# Side-chain requirements of a minibinder for a WD repeat-containing protein 55 homolog

The site on this target, a WD repeat-containing protein 55 homolog from Neoptera, mixes hydrophobic and charged side chains across strands and loops. A binder must bury nonpolar surface there while compensating the polar groups it removes from water. All structures and binding effects described here are computed, and none is measured.

Target sequence, possibly a single domain: MKPFEVKEVHVYNLNGTSLSEKCVCEHLGPVTDCAFSPDGNYLVASDANRKVICYKVPEFEPAHNKEWGFHNARVNCVAWSPNSVQVASGSLDTTIIIWSVLHPAKHTIIKNAHPQSQITRLVWLDDETLVSVGQDCNTKIWDITPIS

Starting 81-residue minibinder: QKFSKEDLEAVKKLLQINKKNGKWDIIIMANPFMSKSQKDYYIDLIKPAFEEVIAEIGDKEEAEKAKKVLKKFIEEFKKKQ

Predicted starting complex, target first:
Amino acid sequence: MKPFEVKEVHVYNLNGTSLSEKCVCEHLGPVTDCAFSPDGNYLVASDANRKVICYKVPEFEPAHNKEWGFHNARVNCVAWSPNSVQVASGSLDTTIIIWSVLHPAKHTIIKNAHPQSQITRLVWLDDETLVSVGQDCNTKIWDITPIS
Amino acid sequence: QKFSKEDLEAVKKLLQINKKNGKWDIIIMANPFMSKSQKDYYIDLIKPAFEEVIAEIGDKEEAEKAKKVLKKFIEEFKKKQ
């Protein structure tokens, strides 16, 4: 069992002027994954308290006021689509949820994406193709309709 | 060989870098309420992981600034309860 549970995102700005620190939001549960969007405009983090939070760069404030918390259990992983518009999250609850920074009130739920198996890894092959890996060692490919 | 590769890979998820418009942002995630021994363990683990993360930075001046970020983080991290 790992002894560290991280609940704070510490941001350091490095370039052009001086070193500065921005202390950013706390998560209520341990952070399980994070990723910058490919375009650098967003940082997304998932936690063990069933939440996904999207921060807008460079302020590192929440990008929107909508709750990305429709998972019913620990969120294990997140991944950005290559165009930096959509996020996929995978959970202990066996589901995948697709989120959009352009339409943050909408989401797509893939229930029982890996039946009886938690989602351990997500990778986008392109903006409409997602690969998921479960604890059951199965790999699945999904055609994703962009949220509009 | 102090650390398992599983521990190193888990810690690398907690360290992120991003470059946009000529500026680097460095993310170091932490729990300030760790015990002293937990903090010491975490610090020993993030040092090699951080070196791998910042290897992407090619500019020597920027890489040196990135090393100062870790030093400042460690100083502040040790001060908290």

Mutations always refer to the binder. Each design is built on and compared with the reference, the best design so far. The first reference is the starting sequence, which has no reliably predicted binding mode.

## 1. K13Q+L14I

Binder K13 and L14 lie in helix 1, with no assignable contacts. Removing the charge and moving the side-chain branch is predicted to weaken binding. The binder's placement stays uncertain, so contacts offer no explanation.

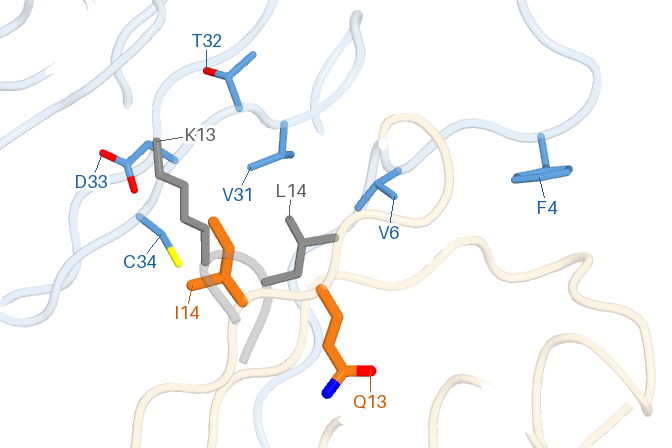
K13Q+L14I near target F4, V6 and D33, with old side chains gray, new ones orange and target residues blue. The close-ups each come from a single predicted structure, whose polar contacts are dashed; some don't hold up in repeat predictions, and the text doesn't count them.

## 2. Q38L+Y42I

Binder Q38 and Y42, in helix 2, also lack defined partners. Making both aliphatic comes out behind in the prediction. No dependable pose emerges, and the cause is unresolved.

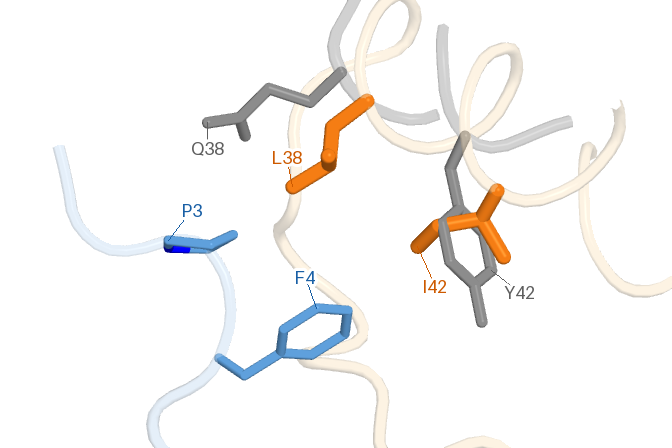
Q38L+Y42I near target P3 and F4, with the old binder laid onto the new pose.

## 3. M34L

Binder M34 is a loop residue with no established contact. Leucine here is predicted to strengthen binding greatly, and this design becomes the reference. A defined pose appears, with L34 against target P3. The less flexible leucine may seat the loop more firmly, although this contact alone hardly explains so large a change.

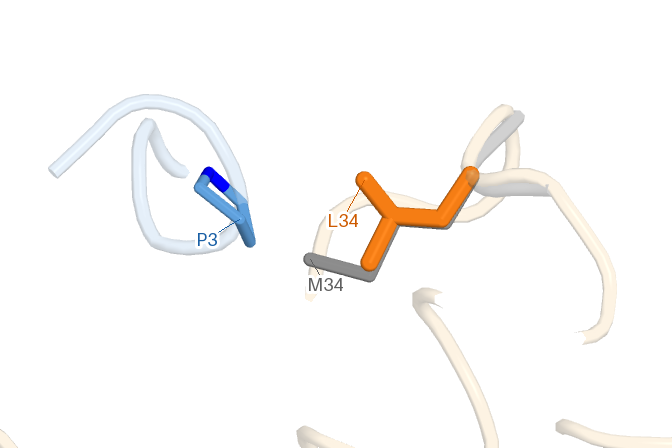
M34L beside target P3, with the old binder laid onto the new pose.

## 4. K72L

Binder K72, in helix 3, only grazes target Y12 and E21. The mutation is predicted to destabilize the complex. L72 meets target L19 and helix 1 gains contacts, but binder A30 loses its backbone hydrogen bond to target K7, and binder L14 and M29 lose packing. The new hydrophobic contact may pull the binder out of position.

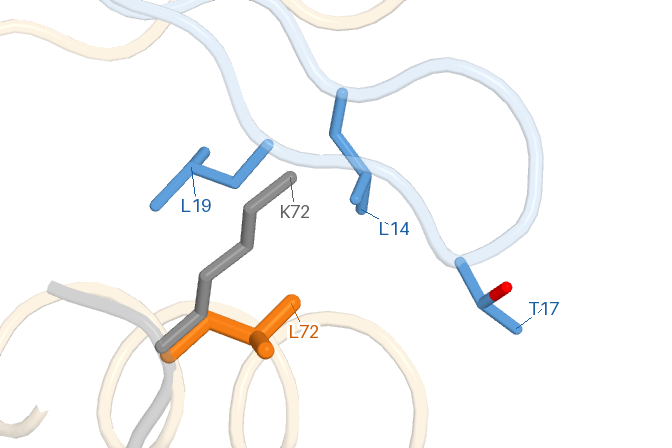
K72L near target L14, T17 and L19, with the old binder laid onto the new pose.

## 5. Y42W

Binder Y42 rests against target F4. The larger ring is predicted to be tolerated, with essentially no change, and the reference stays. W42 contacts target P3 instead, while binder A10 replaces binder L14 against target F4. Gains and losses appear to cancel.

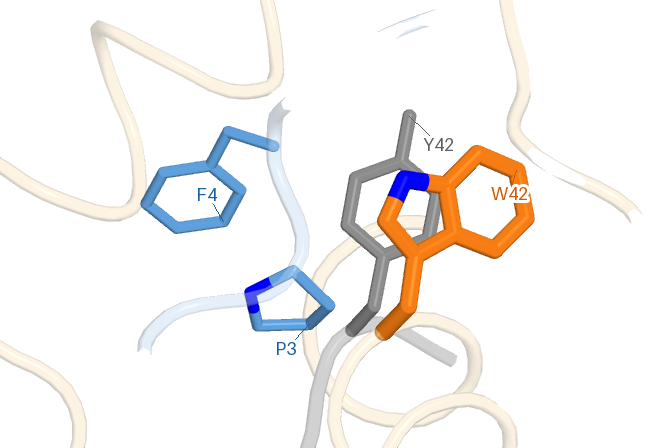
Y42W beside target P3 and F4.

## 6. L14R+F33L

Binder L14 contacts target F4 and V6, while F33, in a loop, has no lasting partner. The pair is predicted to be advantageous and joins M34L in the reference. R14 keeps the contact with target V6 and hydrogen-bonds to the target F4 backbone, and L33 meets target K7. Binder K20 gains a hydrogen bond to the target V57 backbone, though binder L34 leaves target P3. Arginine plausibly suits this spot by combining an aliphatic stem with a hydrogen-bonding tip, but neither mutation is isolated.

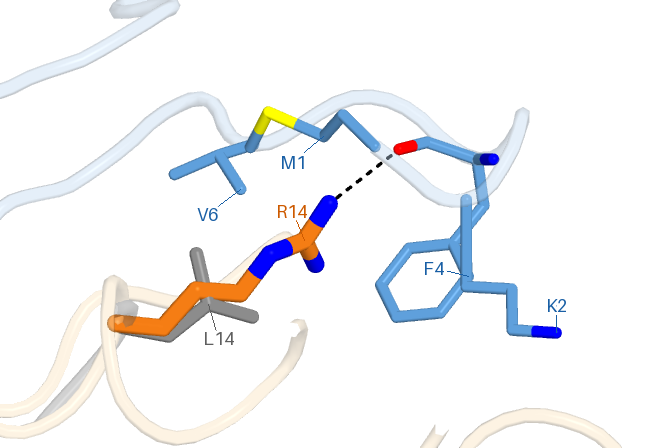
L14R with target M1, K2, F4 and V6.

## 7. N18L+A30P

Binder N18, in strand 1, lies against target F36 and G40 and hydrogen-bonds to the G40 backbone. Binder A30, in strand 2, pairs with the backbone of target K7 and E8. The combination is predicted to be severely damaging, and the pose becomes uncertain. Leucine has no polar side chain and proline no backbone NH, so either could break hydrogen bonds.

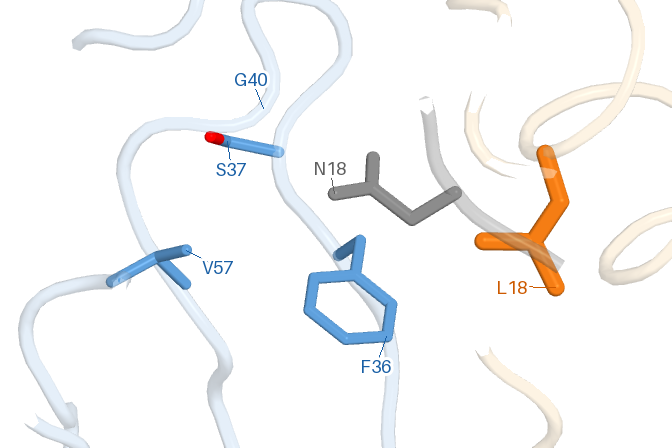
N18L near target F36, S37, G40 and V57.

## 8. K23I+W24F

In strand 2, binder K23 brushes target N15, and W24 contacts target L14 through both packing and backbone hydrogen bonding. This design comes out behind in the prediction. F24 preserves both interactions and I23 skims target N13, but binder K20 loses target V57 and binder I26 loses target L14. A small shift of the strands may be responsible.

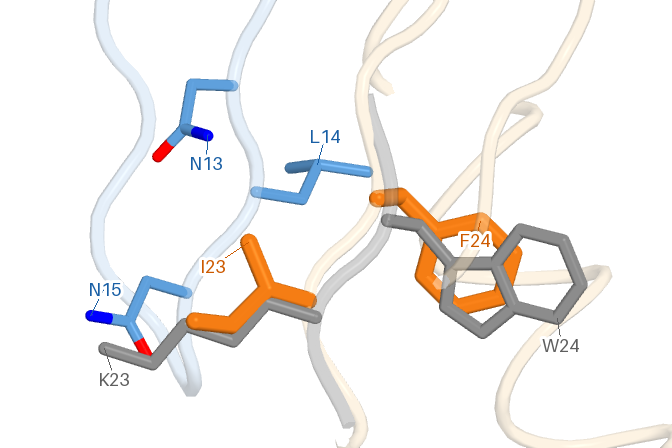
K23I+W24F beside target N13, L14 and N15.

## 9. N18L+K80Q

Binder N18 bonds to the target G40 backbone, and K80, near the C-terminus, forms a salt bridge with target E8. Replacing both is predicted to weaken binding sharply. The binder can no longer be placed reliably. Each mutation removes a polar interaction, and their shares cannot be separated here.

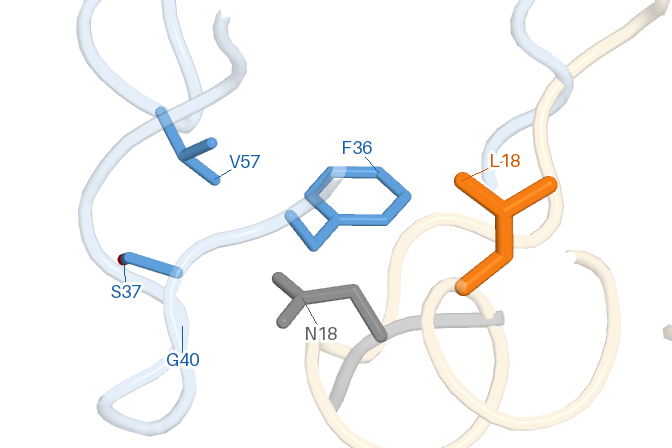
N18L near target F36 and G40, with the variant laid onto the earlier design's pose.

## 10. D7Q+P32A

Binder D7, in helix 1, has marginal contact with target K2, and the loop residue P32 sits against target E8. A strong destabilization of the complex is predicted, with no settled pose. Alanine may loosen the loop after strand 2, though the lost charge at position 7 could also matter.

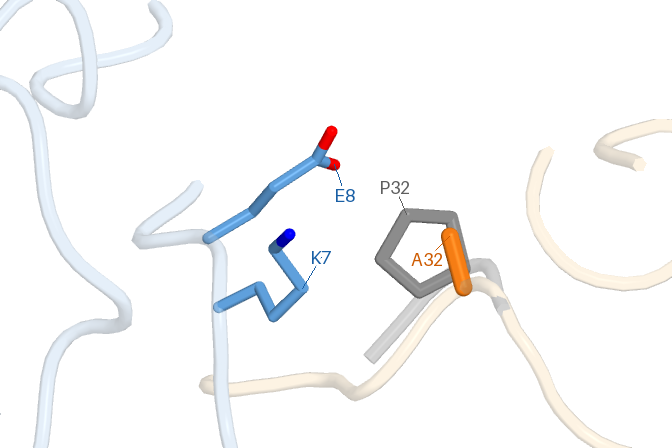
P32A near target K7 and E8, with the variant laid onto the earlier design's pose.

## 11. D7Y+K68W

Binder D7 lies just within reach of target K2, as does K68, in helix 3, of target L19. Two aromatic replacements come out far behind in the prediction. The binding mode is lost, which such light original contacts do not explain.

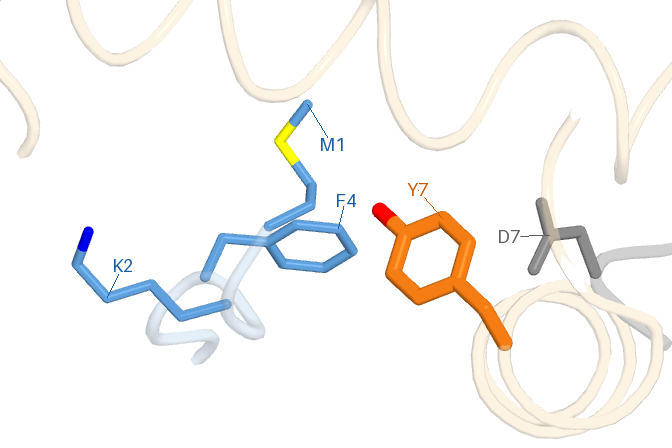
D7Y near target M1, K2 and F4.

## 12. D7S+A30P

Binder D7 grazes target K2, while A30 bonds to the backbone of target K7 and E8. These mutations are predicted to be highly damaging, leaving no clear pose. Proline probably disrupts the strand pairing, but every design that changes D7 also fares badly, so the cause remains ambiguous.

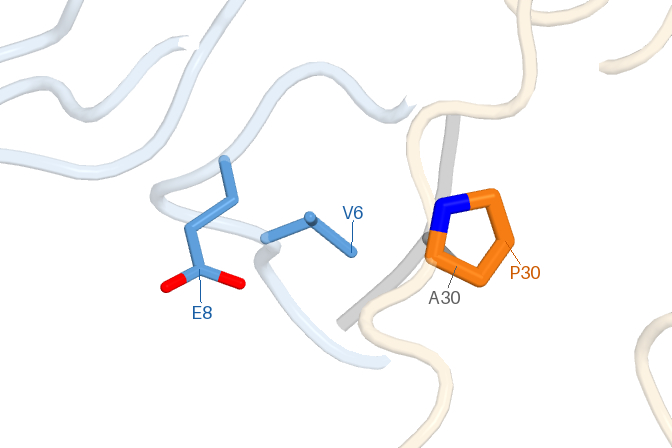
A30P near target V6 and E8.

## 13. N18L

Binder N18, which contacts target F36 and bonds to the G40 backbone, now changes alone. Leucine is predicted to weaken binding greatly, and the pose is again undefined. It resembles asparagine in size, so the missing polar amide is the likely cause. This mutation could by itself account for designs 7 and 9.

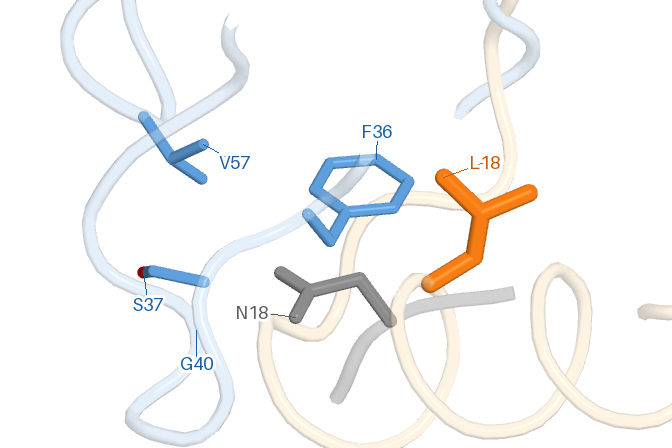
N18L near target F36, G40 and V57, with the variant laid onto the earlier design's pose.

## 14. I17L

Binder I17, in strand 1, touches target F36 only lightly. Its isomer is predicted to destabilize the complex. L17 keeps that light contact and binder D7 gains a hydrogen bond to the target M1 backbone, but binder K20 loses packing against target V57. The β-branched isoleucine may support the strand better.

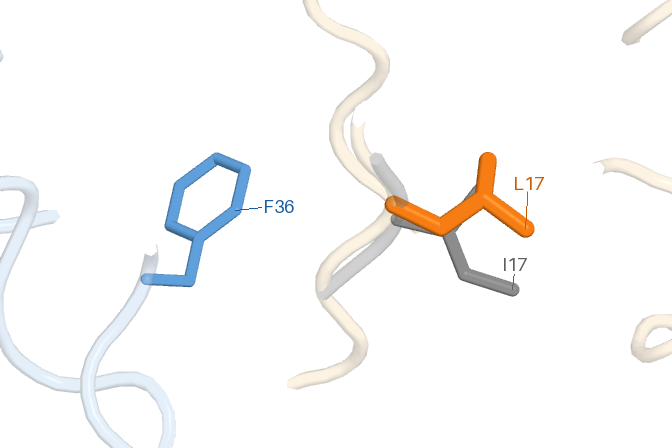
I17L beside target F36.

## 15. Q16I+N18H

In strand 1, binder Q16 lies against target C34 and F36 and hydrogen-bonds to their backbone, while N18 bonds to target G40. The prediction puts this design behind. Both new residues retain the packing but lose the hydrogen bonds, and binder K20 moves from target V57 to G40. Packing alone seems insufficient here, although the pose survives with the polar histidine, unlike with leucine.

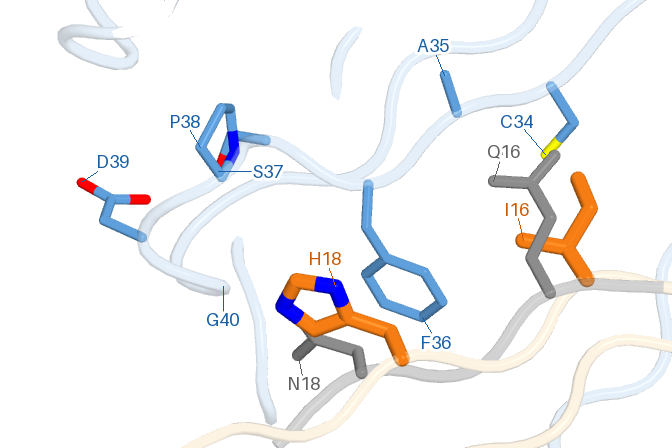
Q16I+N18H along target C34, F36 and G40.

## 16. I26L+I27V

In strand 2, binder I26 pairs with the target Y12 backbone and touches target L14, while I27 contacts target V9, C34, F36 and L43. The pair is predicted to stabilize the complex and enters the reference. L26 keeps the backbone pairing, V27 retains only target F36, and binder V69 takes over the contact with target L14. The thinner contacts do not explain the gain, though a smaller residue at 27 may let the strand settle.

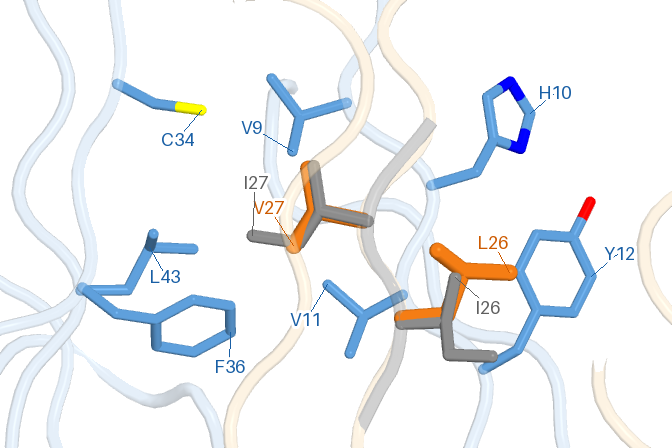
I26L+I27V among target V9, Y12, C34, F36 and L43.

## 17. N18L+P32K

Binder N18 still bonds to target G40, and P32 rests against target E8. The double mutation is predicted to be very damaging. No trustworthy pose remains, as with N18L alone, so the effect of a lysine near target E8 cannot be judged.

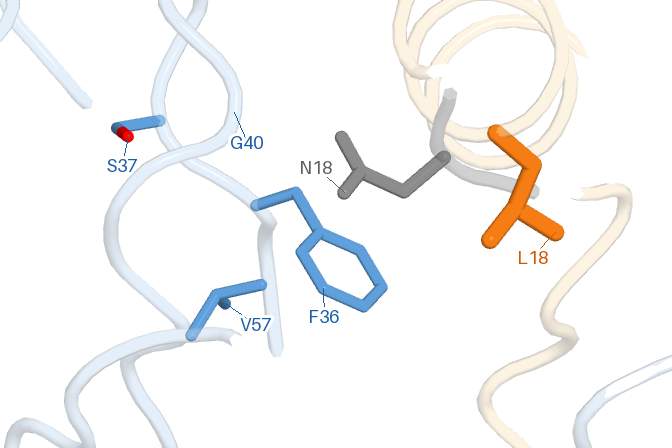
N18L near target F36, S37, G40 and V57.

## 18. Y42W+K72L

Binder Y42 contacts target F4, and K72 now has no consistent partner. Together the mutations come out far behind in the prediction. W42 loses steady contact, L72 again meets target L19, and binder K20 loses its hydrogen bond to target V57. The drop exceeds that of either single mutation on an earlier reference, perhaps because tryptophan no longer reaches target P3.

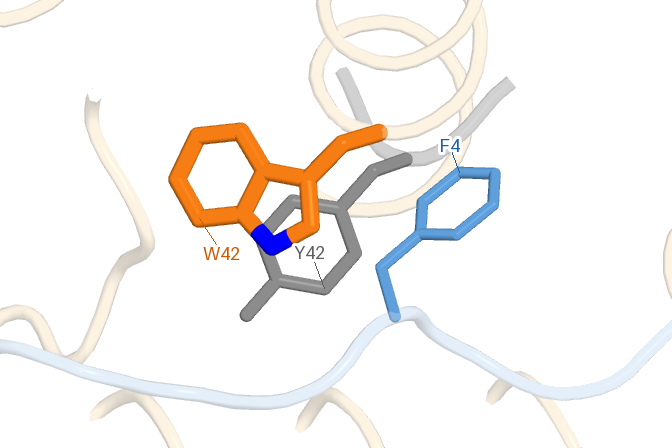
Y42W near target F4.

## What the target wants from a binder

The best design overall is design 16, carrying L14R+F33L+M34L+I26L+I27V. It comes out far ahead of the start in the prediction, with a confidently modelled interface.

Final sequence: QKFSKEDLEAVKKRLQINKKNGKWDLVIMANPLLSKSQKDYYIDLIKPAFEEVIAEIGDKEEAEKAKKVLKKFIEEFKKKQ

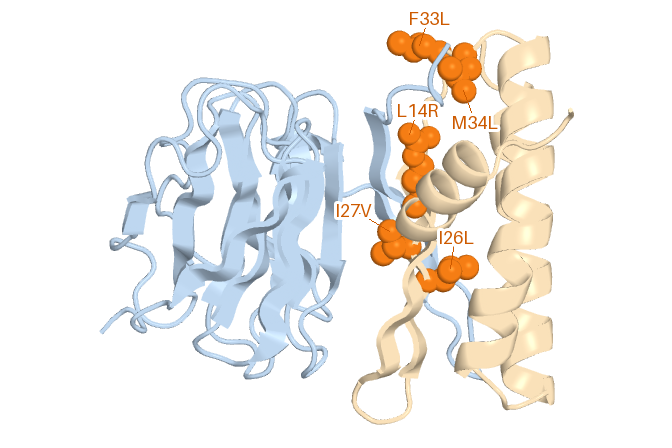
The final complex, with the target pale blue, the binder pale orange and side chains that differ from the start as orange spheres.

The predictions favor a binder that satisfies the target's exposed backbone. Binder W24, L26, I28 and A30 pair with the target strand running from K7 to L14, while Q16, N18 and K20 hydrogen-bond to the backbone of target C34, F36, G40 and V57. Polar side chains suit this second stretch, with the clearest evidence for asparagine at 18 and support for isoleucine at 17.

Packing completes the modelled interface. Binder L34, Q38, Y41 and Y42 surround target F4, V27 meets target F36, and V69 and F73 cover target Y12. Binder K13 forms a salt bridge with target D33, and R14 bonds to the target F4 backbone. Leucine at 34 is the only gain traced to a single mutation, since the others arrive in pairs.

The predictions argue against leucine at 18 or 72, even though the latter adds a hydrophobic contact. On evidence from paired mutations only, they also disfavor proline at 30 and the replacement of D7, Q16 or P32.